# Reading a minibinder's interface with an Amphi-Trp protein, swap by swap

The starting design was an 87-residue minibinder, modelled against an Amphi-Trp domain-containing protein from Thermodesulfobacteriaceae.

Target sequence: MGEMKKEIKLYFDRDSLSALLNQISMDMKSGYMSIGDLKIEAPSDVEVEIEYKEKEEADGKIKCIMEWELKWYKK

Starting binder: MEILEEKPDRLVFREGGKLKVFIIVAGRLFYIEVGENVVTATTEDGKVYEMPVYSEEKLSDGEKTWLARLAAYFAINAAAAEEAAAQ

Co-folded model of the target and the binder:
Amino acid sequence: MGEMKKEIKLYFDRDSLSALLNQISMDMKSGYMSIGDLKIEAPSDVEVEIEYKEKEEADGKIKCIMEWELKWYKK
Amino acid sequence: MEILEEKPDRLVFREGGKLKVFIIVAGRLFYIEVGENVVTATTEDGKVYEMPVYSEEKLSDGEKTWLARLAAYFAINAAAAEEAAAQ
């Protein structure tokens, strides 16, 4: 069985990102999460990995990456 | 006008080539227009809030509907910030 993947790439300002996080928080309380047209059952127990890193690119710019990774087993 | 989805809490339709949504979020009614670089949310009292958002790839109607719901949350947050600043 292959990997199922749903991906959306968006450019937000700070307030748009804040609204996204609020929506995720409220939906989680209701037992689900959605990303685009995909709706999934929210986990009751989840492993969370958080990583922040900075990478200097060839032109001297510093790229900042924040990753929040949520892992659980489907019931 | 092309109706794409009709549910008790939302009506999703296309008019003039633009996806538009009437949606109830947190007990409040919003009118949402999904544009190319902004999603606008009009509240019941007629205030308009603009949520900047951009995608390099074309979004499906389902993805645009998801953004429309997000814009309602954006409007709720913006209205709350305005109220706090006025006190």

A binder strand and loop, spanning Met51 to Glu56, ran alongside target residues Leu10 to Ser16. The binder's helix, from Glu63 to Asn77, lay across a hydrophobic patch (target Ile8, Leu10, Phe12, Leu20 and Ile35) and against the target helix bearing Ala19, Asn22, Gln23 and Asp27.

All structures and effects described here were computed, not measured. Each trial applied one or more swaps to the best design so far.

## Trial 1: Glu63Asp

Glu63, in the binder's helix, formed a salt bridge with target Lys6 and touched Ile8 and Gly36. Shortening it to aspartate was predicted to boost binding, and the swap was carried forward.

Asp63 kept the salt bridge and hydrogen-bonded to the backbone of target Asp37, while binder Ser60 and Trp66 gained hydrogen bonds nearby. This closer fit probably outweighed the cost of bringing two negative charges together.

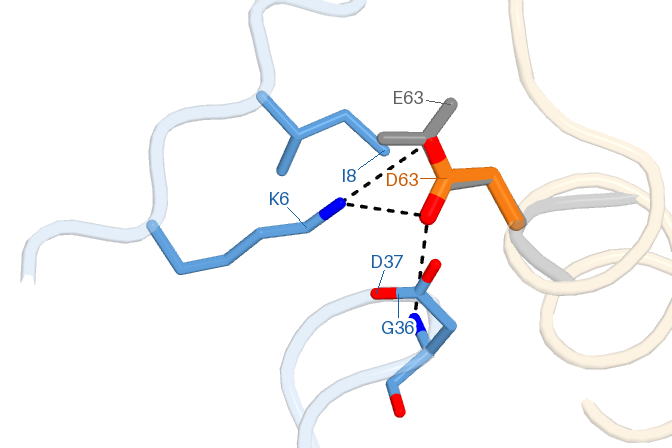
Glu63Asp beside target Lys6, Ile8, Gly36 and Asp37, with the old side chain gray, the new one orange and target residues blue. Dashes in these pictures mark polar contacts in a single prediction; the text counts only contacts that most of the models share.

## Trial 2: Tyr73Phe + Asn77Ala

Farther along the binder's helix, Tyr73 rested on target Gln23, and Asn77 now only grazed target Ala19 and Asn22. The pair of swaps was predicted to be neutral and was not kept.

Phe73 touched target Gln23 and Met26, while Ala77 made no lasting contact. Neither the hydroxyl nor the amide appeared essential.

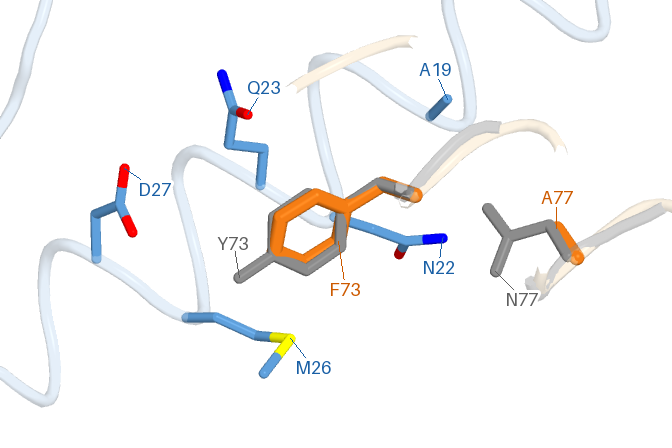
Tyr73Phe + Asn77Ala with target Ala19, Asn22, Gln23 and Met26.

## Trial 3: Glu56Tyr + Trp66His

Binder Glu56 hydrogen-bonded to target Tyr11. Binder Trp66 nestled among target Ile8, Leu10, Leu20, Ile35 and Gly36 and hydrogen-bonded to Ser34. Predicted affinity fell sharply, and both swaps were discarded.

Tyr56 still touched target Tyr11 but lost the hydrogen bond, and His66 reached only target Gly36. A small, polar ring probably could not cover the hydrophobic patch, although the two effects were not separated.

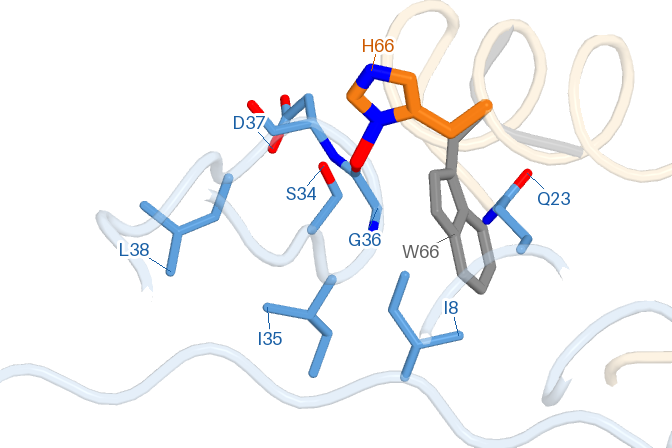
Trp66His with target Ile8, Ser34, Ile35 and Gly36.

## Trial 4: Leu70Tyr

Leu70, in the binder's helix, sat among target Phe12, Ala19, Leu20 and Gln23. Tyrosine here was predicted to be highly deleterious, so leucine stayed.

The binder could no longer be placed reliably on the target. One plausible reason is that this enclosed site had too little room for a rigid aromatic ring.

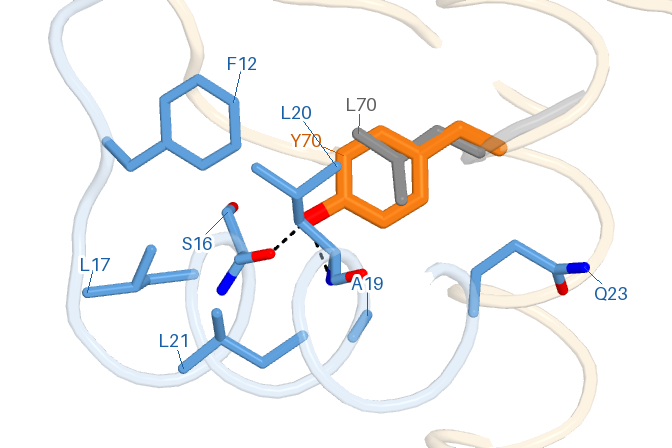
Leu70Tyr with target Phe12, Ala19, Leu20 and Gln23.

## Trial 5: Tyr54Glu + Arg69Val

Tyr54, in the binder's loop, lay against target Tyr11, their backbones hydrogen-bonded. Arg69, in the binder's helix, formed a salt bridge with target Asp27 and hydrogen bonds with Gln23 and Tyr32. The variant was predicted to bind much more weakly and was dropped.

Glu54 preserved the loop's contacts, but Val69 no longer engaged the target. Losing arginine's reach and charge was therefore the likelier cause.

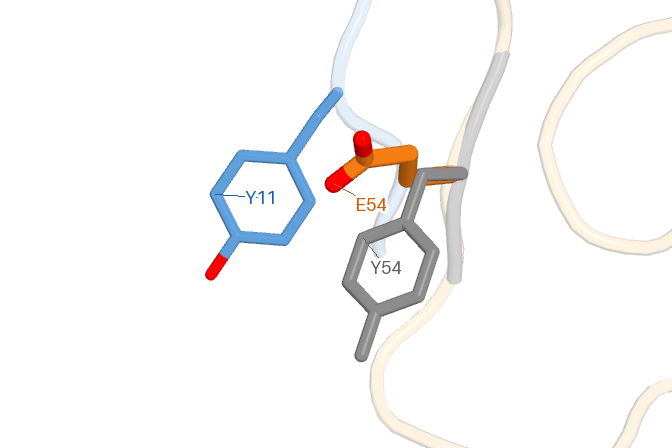
Tyr54Glu with target Tyr11.

## Trial 6: Val53Leu + Leu67His

Val53, in the binder's loop, pressed against target Leu10 and Phe12, which Leu67 merely brushed from the binder's helix. These swaps were predicted to diminish binding and were not retained.

His67 touched target Leu10, but Leu53 lost steady contact, and binder Pro52 and Ser55 lost hydrogen bonds to the target. Extra bulk may have nudged the whole segment out of place.

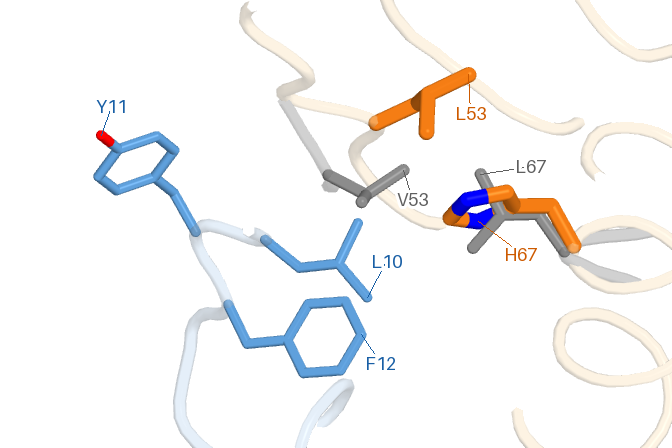
Val53Leu + Leu67His with target Leu10, Tyr11 and Phe12.

## Trial 7: Glu56Asp

Glu56, in the binder's loop, leaned on target Tyr11 and hydrogen-bonded to it. Aspartate left predicted affinity about the same, and glutamate remained.

Asp56 made the same contacts, suggesting that the loop could accommodate either length of acidic side chain.

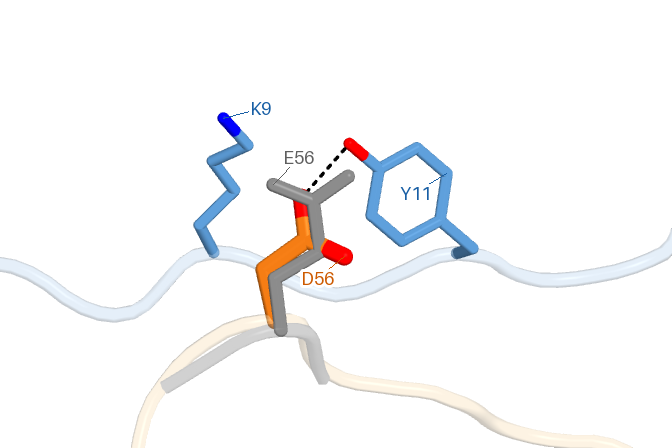
Glu56Asp with target Lys9 and Tyr11.

## Trial 8: Trp66Leu

Binder Trp66 spanned the hydrophobic patch from target Ile8 to Ile35. Changing it alone to leucine was predicted to be very harmful, and the swap was rejected.

No dependable model of the complex emerged. Together with trial 3, this suggested that neither hydrophobicity nor a small ring sufficed: tryptophan offers both a broad nonpolar face and a hydrogen-bond donor.

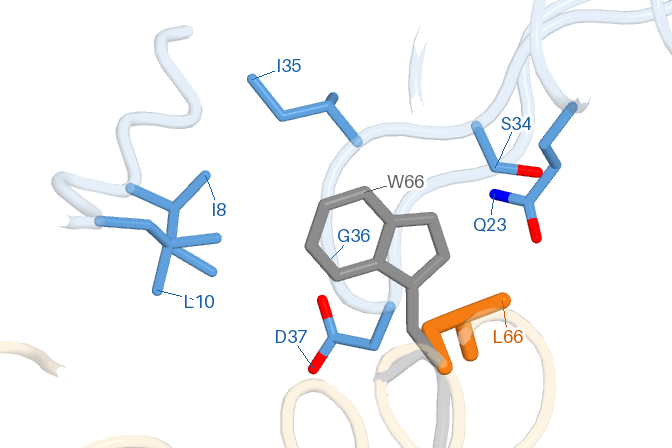
Trp66Leu with target Ile8, Leu10, Ser34 and Ile35.

## Trial 9: Arg69Phe + Phe74Tyr

In the binder's helix, Arg69 bonded to target Gln23, Asp27 and Tyr32, while Phe74 covered target Asp15, Ser16 and Ala19. Predicted affinity fell steeply, and the pair was set aside.

Tyr74 covered the same residues, whereas Phe69 found no stable partner. The lost arginine interactions probably mattered most, and a new salt bridge from binder Glu56 to target Lys9 did not compensate.

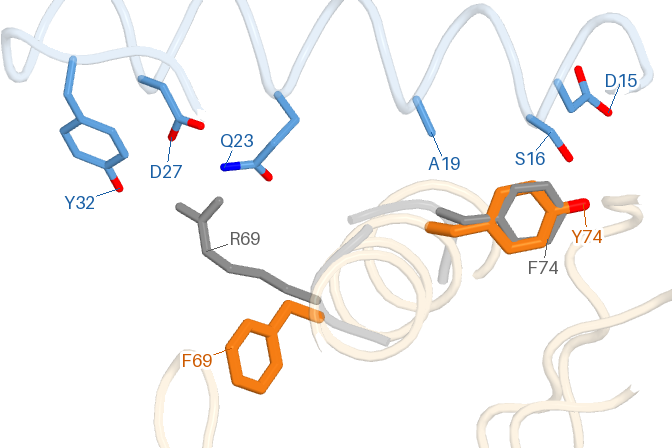
Arg69Phe + Phe74Tyr with target Asp15, Ser16, Ala19, Gln23, Asp27 and Tyr32.

## Trial 10: Met51Tyr + Val53Ala + Tyr54Lys

Along the binder's strand and loop, Met51 touched target Ser16, Val53 met target Leu10 and Phe12, and Tyr54 paired with target Tyr11. The combination was predicted to diminish binding greatly and was discarded.

The binder's placement became too uncertain for contacts to be read. Altering three neighbors may have undone this segment's fit, but no single swap could be blamed.

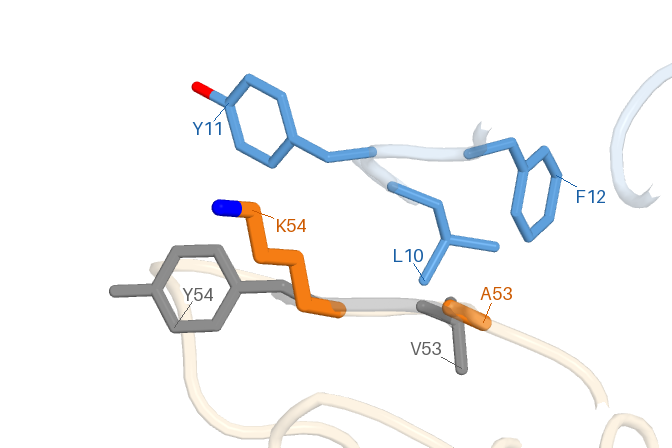
Val53Ala + Tyr54Lys with target Leu10, Tyr11 and Phe12.

## Trial 11: Glu56Lys + Gly62Ala + Tyr73Lys

Binder Glu56 bonded to target Tyr11. In the binder's helix, Gly62 skimmed target Gly36 and Asp37, and Tyr73 lay on target Gln23. This variant was predicted to bind far more weakly and was not kept.

Both lysines hydrogen-bonded to their predecessors' partners, and Ala62 touched target Asp37. However, binder Ser60, Trp66 and Arg69 lost hydrogen bonds. The added methyl group or the altered charges may have shifted the helix, so a swap's neighbors deserve inspection too.

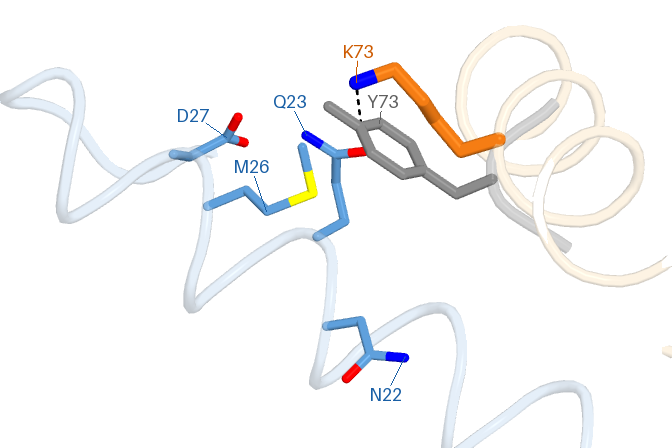
Tyr73Lys with target Asn22, Gln23, Met26 and Asp27.

## Trial 12: Ser60His + Tyr73His

Ser60, in the binder's loop, hydrogen-bonded to target Asp37, and binder Tyr73 contacted target Gln23. The histidines were predicted to be harmless but offered no gain, so neither was adopted.

His60 gave up the hydrogen bond and scarcely reached target Lys6, while His73 touched target Gln23 and Met26. Either the serine's bond was dispensable or the two changes offset each other.

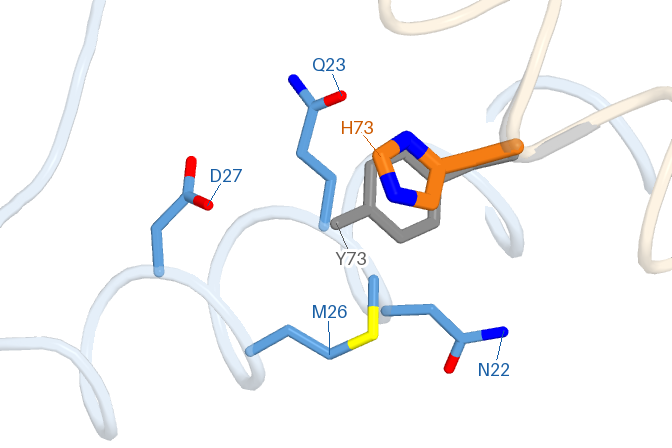
Tyr73His with target Asn22, Gln23, Met26 and Asp27.

## Trial 13: Pro52Ser + Tyr54Ile + Leu70Arg

Pro52, in the binder's strand, contacted target Asp13 and Ser16. Binder Tyr54 paired with target Tyr11, and binder Leu70 sat between target Phe12, Ala19, Leu20 and Gln23. The set was predicted to be strongly deleterious and was dropped.

Ser52 and Ile54 preserved the backbone hydrogen bonds, though contact with target Asp13 disappeared. Arg70 bonded to target Gln23 but left Phe12 and Ala19, and binder Trp66 lost touch with target Ile8. A long, charged side chain in a largely nonpolar site was a likely contributor.

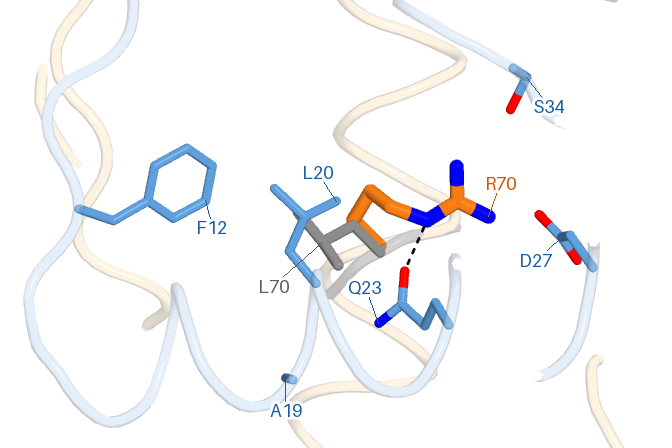
Leu70Arg with target Phe12, Ala19, Leu20 and Gln23.

## Trial 14: Ala26Leu + Tyr73Arg

Ala26, in a binder loop, had no consistent contact with the target, while binder Tyr73 rested on target Gln23. Predicted affinity rose, and both swaps joined Asp63 in the best design so far.

Arg73 lay against target Ala19 and Asn22, hydrogen-bonding to the latter. Binder Arg69 lost its hydrogen bonds to target Gln23 and Tyr32 but kept its salt bridge. Because Leu26 stayed off the interface, Arg73 was the likelier source of the gain, though an indirect effect of leucine could not be excluded.

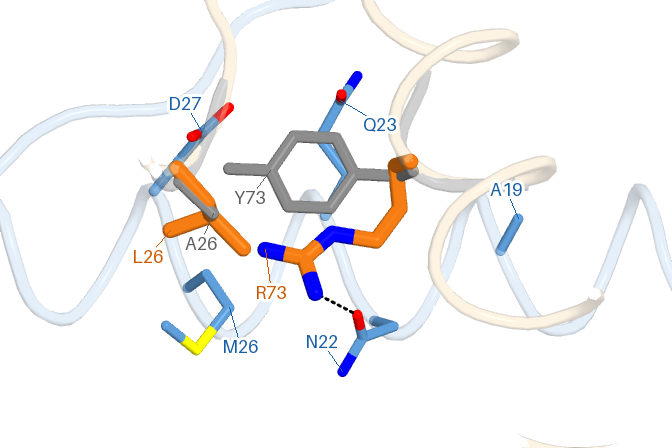
Ala26Leu + Tyr73Arg with target Ala19, Asn22, Gln23 and Met26.

## Trial 15: Phe74Tyr

Binder Phe74 covered Asp15, Ser16 and Ala19 at the start of the target helix. Tyrosine alone was predicted to be neutral, leaving the best design so far unchanged.

Tyr74 made the same contacts, so its hydroxyl apparently added little. Although the background differed, this also pointed to Arg69Phe as the damaging swap in trial 9.

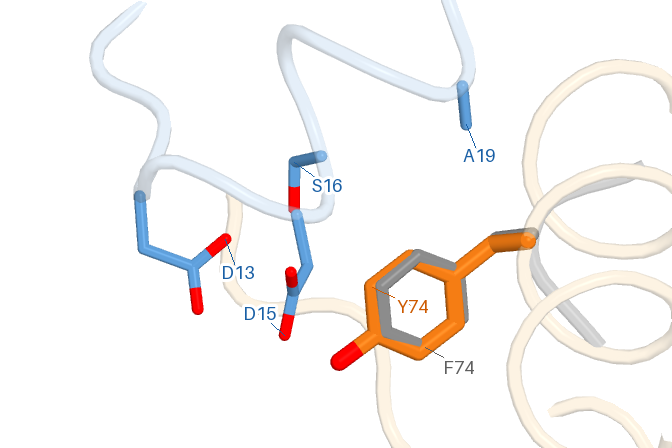
Phe74Tyr with target Asp13, Asp15, Ser16 and Ala19.

## Trial 16: Val53Phe + Asp63Ser + Arg69Ala

Binder Val53 touched target Leu10 and Phe12, while binder Asp63 and Arg69 formed salt bridges with target Lys6 and Asp27, respectively. The swaps were predicted to be severely harmful and were rejected.

Phe53 retained only target Phe12, Ser63 still bonded to the backbone of target Asp37, and Ala69 hardly reached target Gln23. Removing the salt bridges probably hurt, as may the bulky ring in the loop.

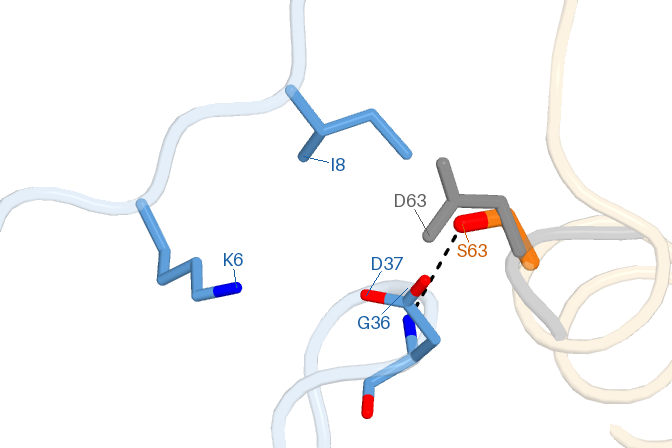
Asp63Ser with target Lys6, Ile8, Gly36 and Asp37.

## Trial 17: Leu70Thr + Arg73Phe + Phe74Tyr

In the binder's helix, Leu70 touched target Phe12, Ala19, Leu20 and Gln23; Arg73 met target Ala19 and Asn22; and Phe74 covered target Asp15, Ser16 and Ala19. The variant was predicted to bind more tightly, and all three swaps were kept.

Thr70 stayed against target Ala19 and Leu20 and hydrogen-bonded to Gln23, while binder Leu67 took up contact with target Phe12. Phe73 spread across target Ala19, Asn22, Gln23 and Met26, and Tyr74 kept the old contacts. Since Phe74Tyr alone was neutral, the gain probably arose at positions 70, 73 or both.

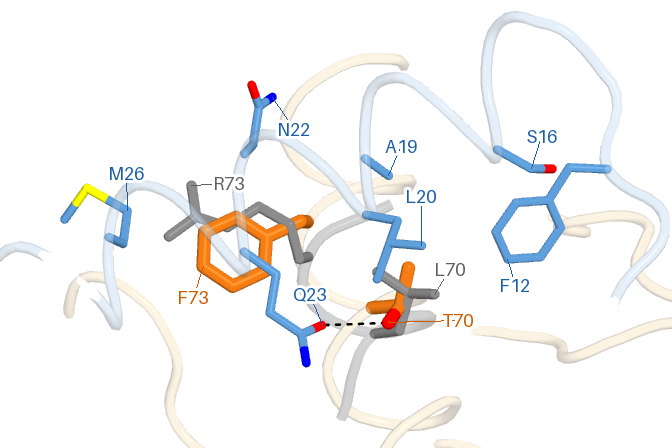
Leu70Thr + Arg73Phe with target Phe12, Ala19, Leu20, Asn22, Gln23 and Met26.

## What the target wants from a binder

The best design overall carried Ala26Leu + Glu63Asp + Leu70Thr + Tyr73Phe + Phe74Tyr. It was predicted to bind far more tightly than the starting design, with a confidently modelled interface.

Final binder: MEILEEKPDRLVFREGGKLKVFIIVLGRLFYIEVGENVVTATTEDGKVYEMPVYSEEKLSDGDKTWLARTAAFYAINAAAAEEAAAQ

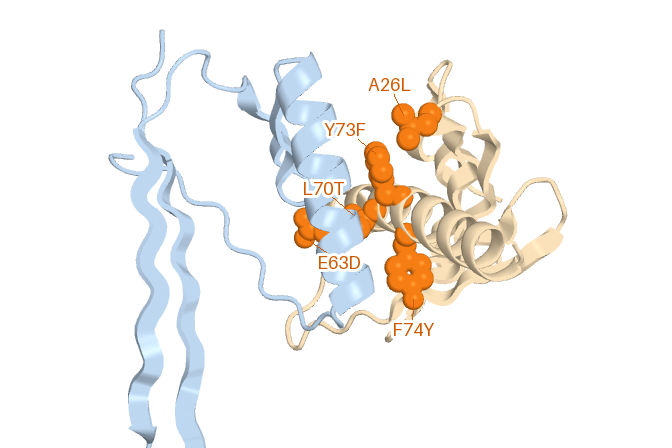
The final complex, with the target pale blue, the binder pale orange and side chains that differ from the start as orange spheres.

The predictions favored a binder helix anchored by tryptophan at 66 in the target's hydrophobic patch and flanked by salt bridges: aspartate at 63 to target Lys6, and arginine at 69 to target Asp27. Against the target helix, they favored compact threonine at 70 combined with phenylalanine at 73, a fairly tolerant position, and accepted phenylalanine or tyrosine at 74. In the binder's loop, they favored valine at 53, with backbone pairing at 54 and either acidic residue at 56 holding target Tyr11.

The predictions argued most directly against shrinking binder Trp66 or placing a bulky residue at 70. From combined swaps only, they also discouraged removing Arg69, resizing Val53 or rebuilding several neighbors in the strand and loop at once.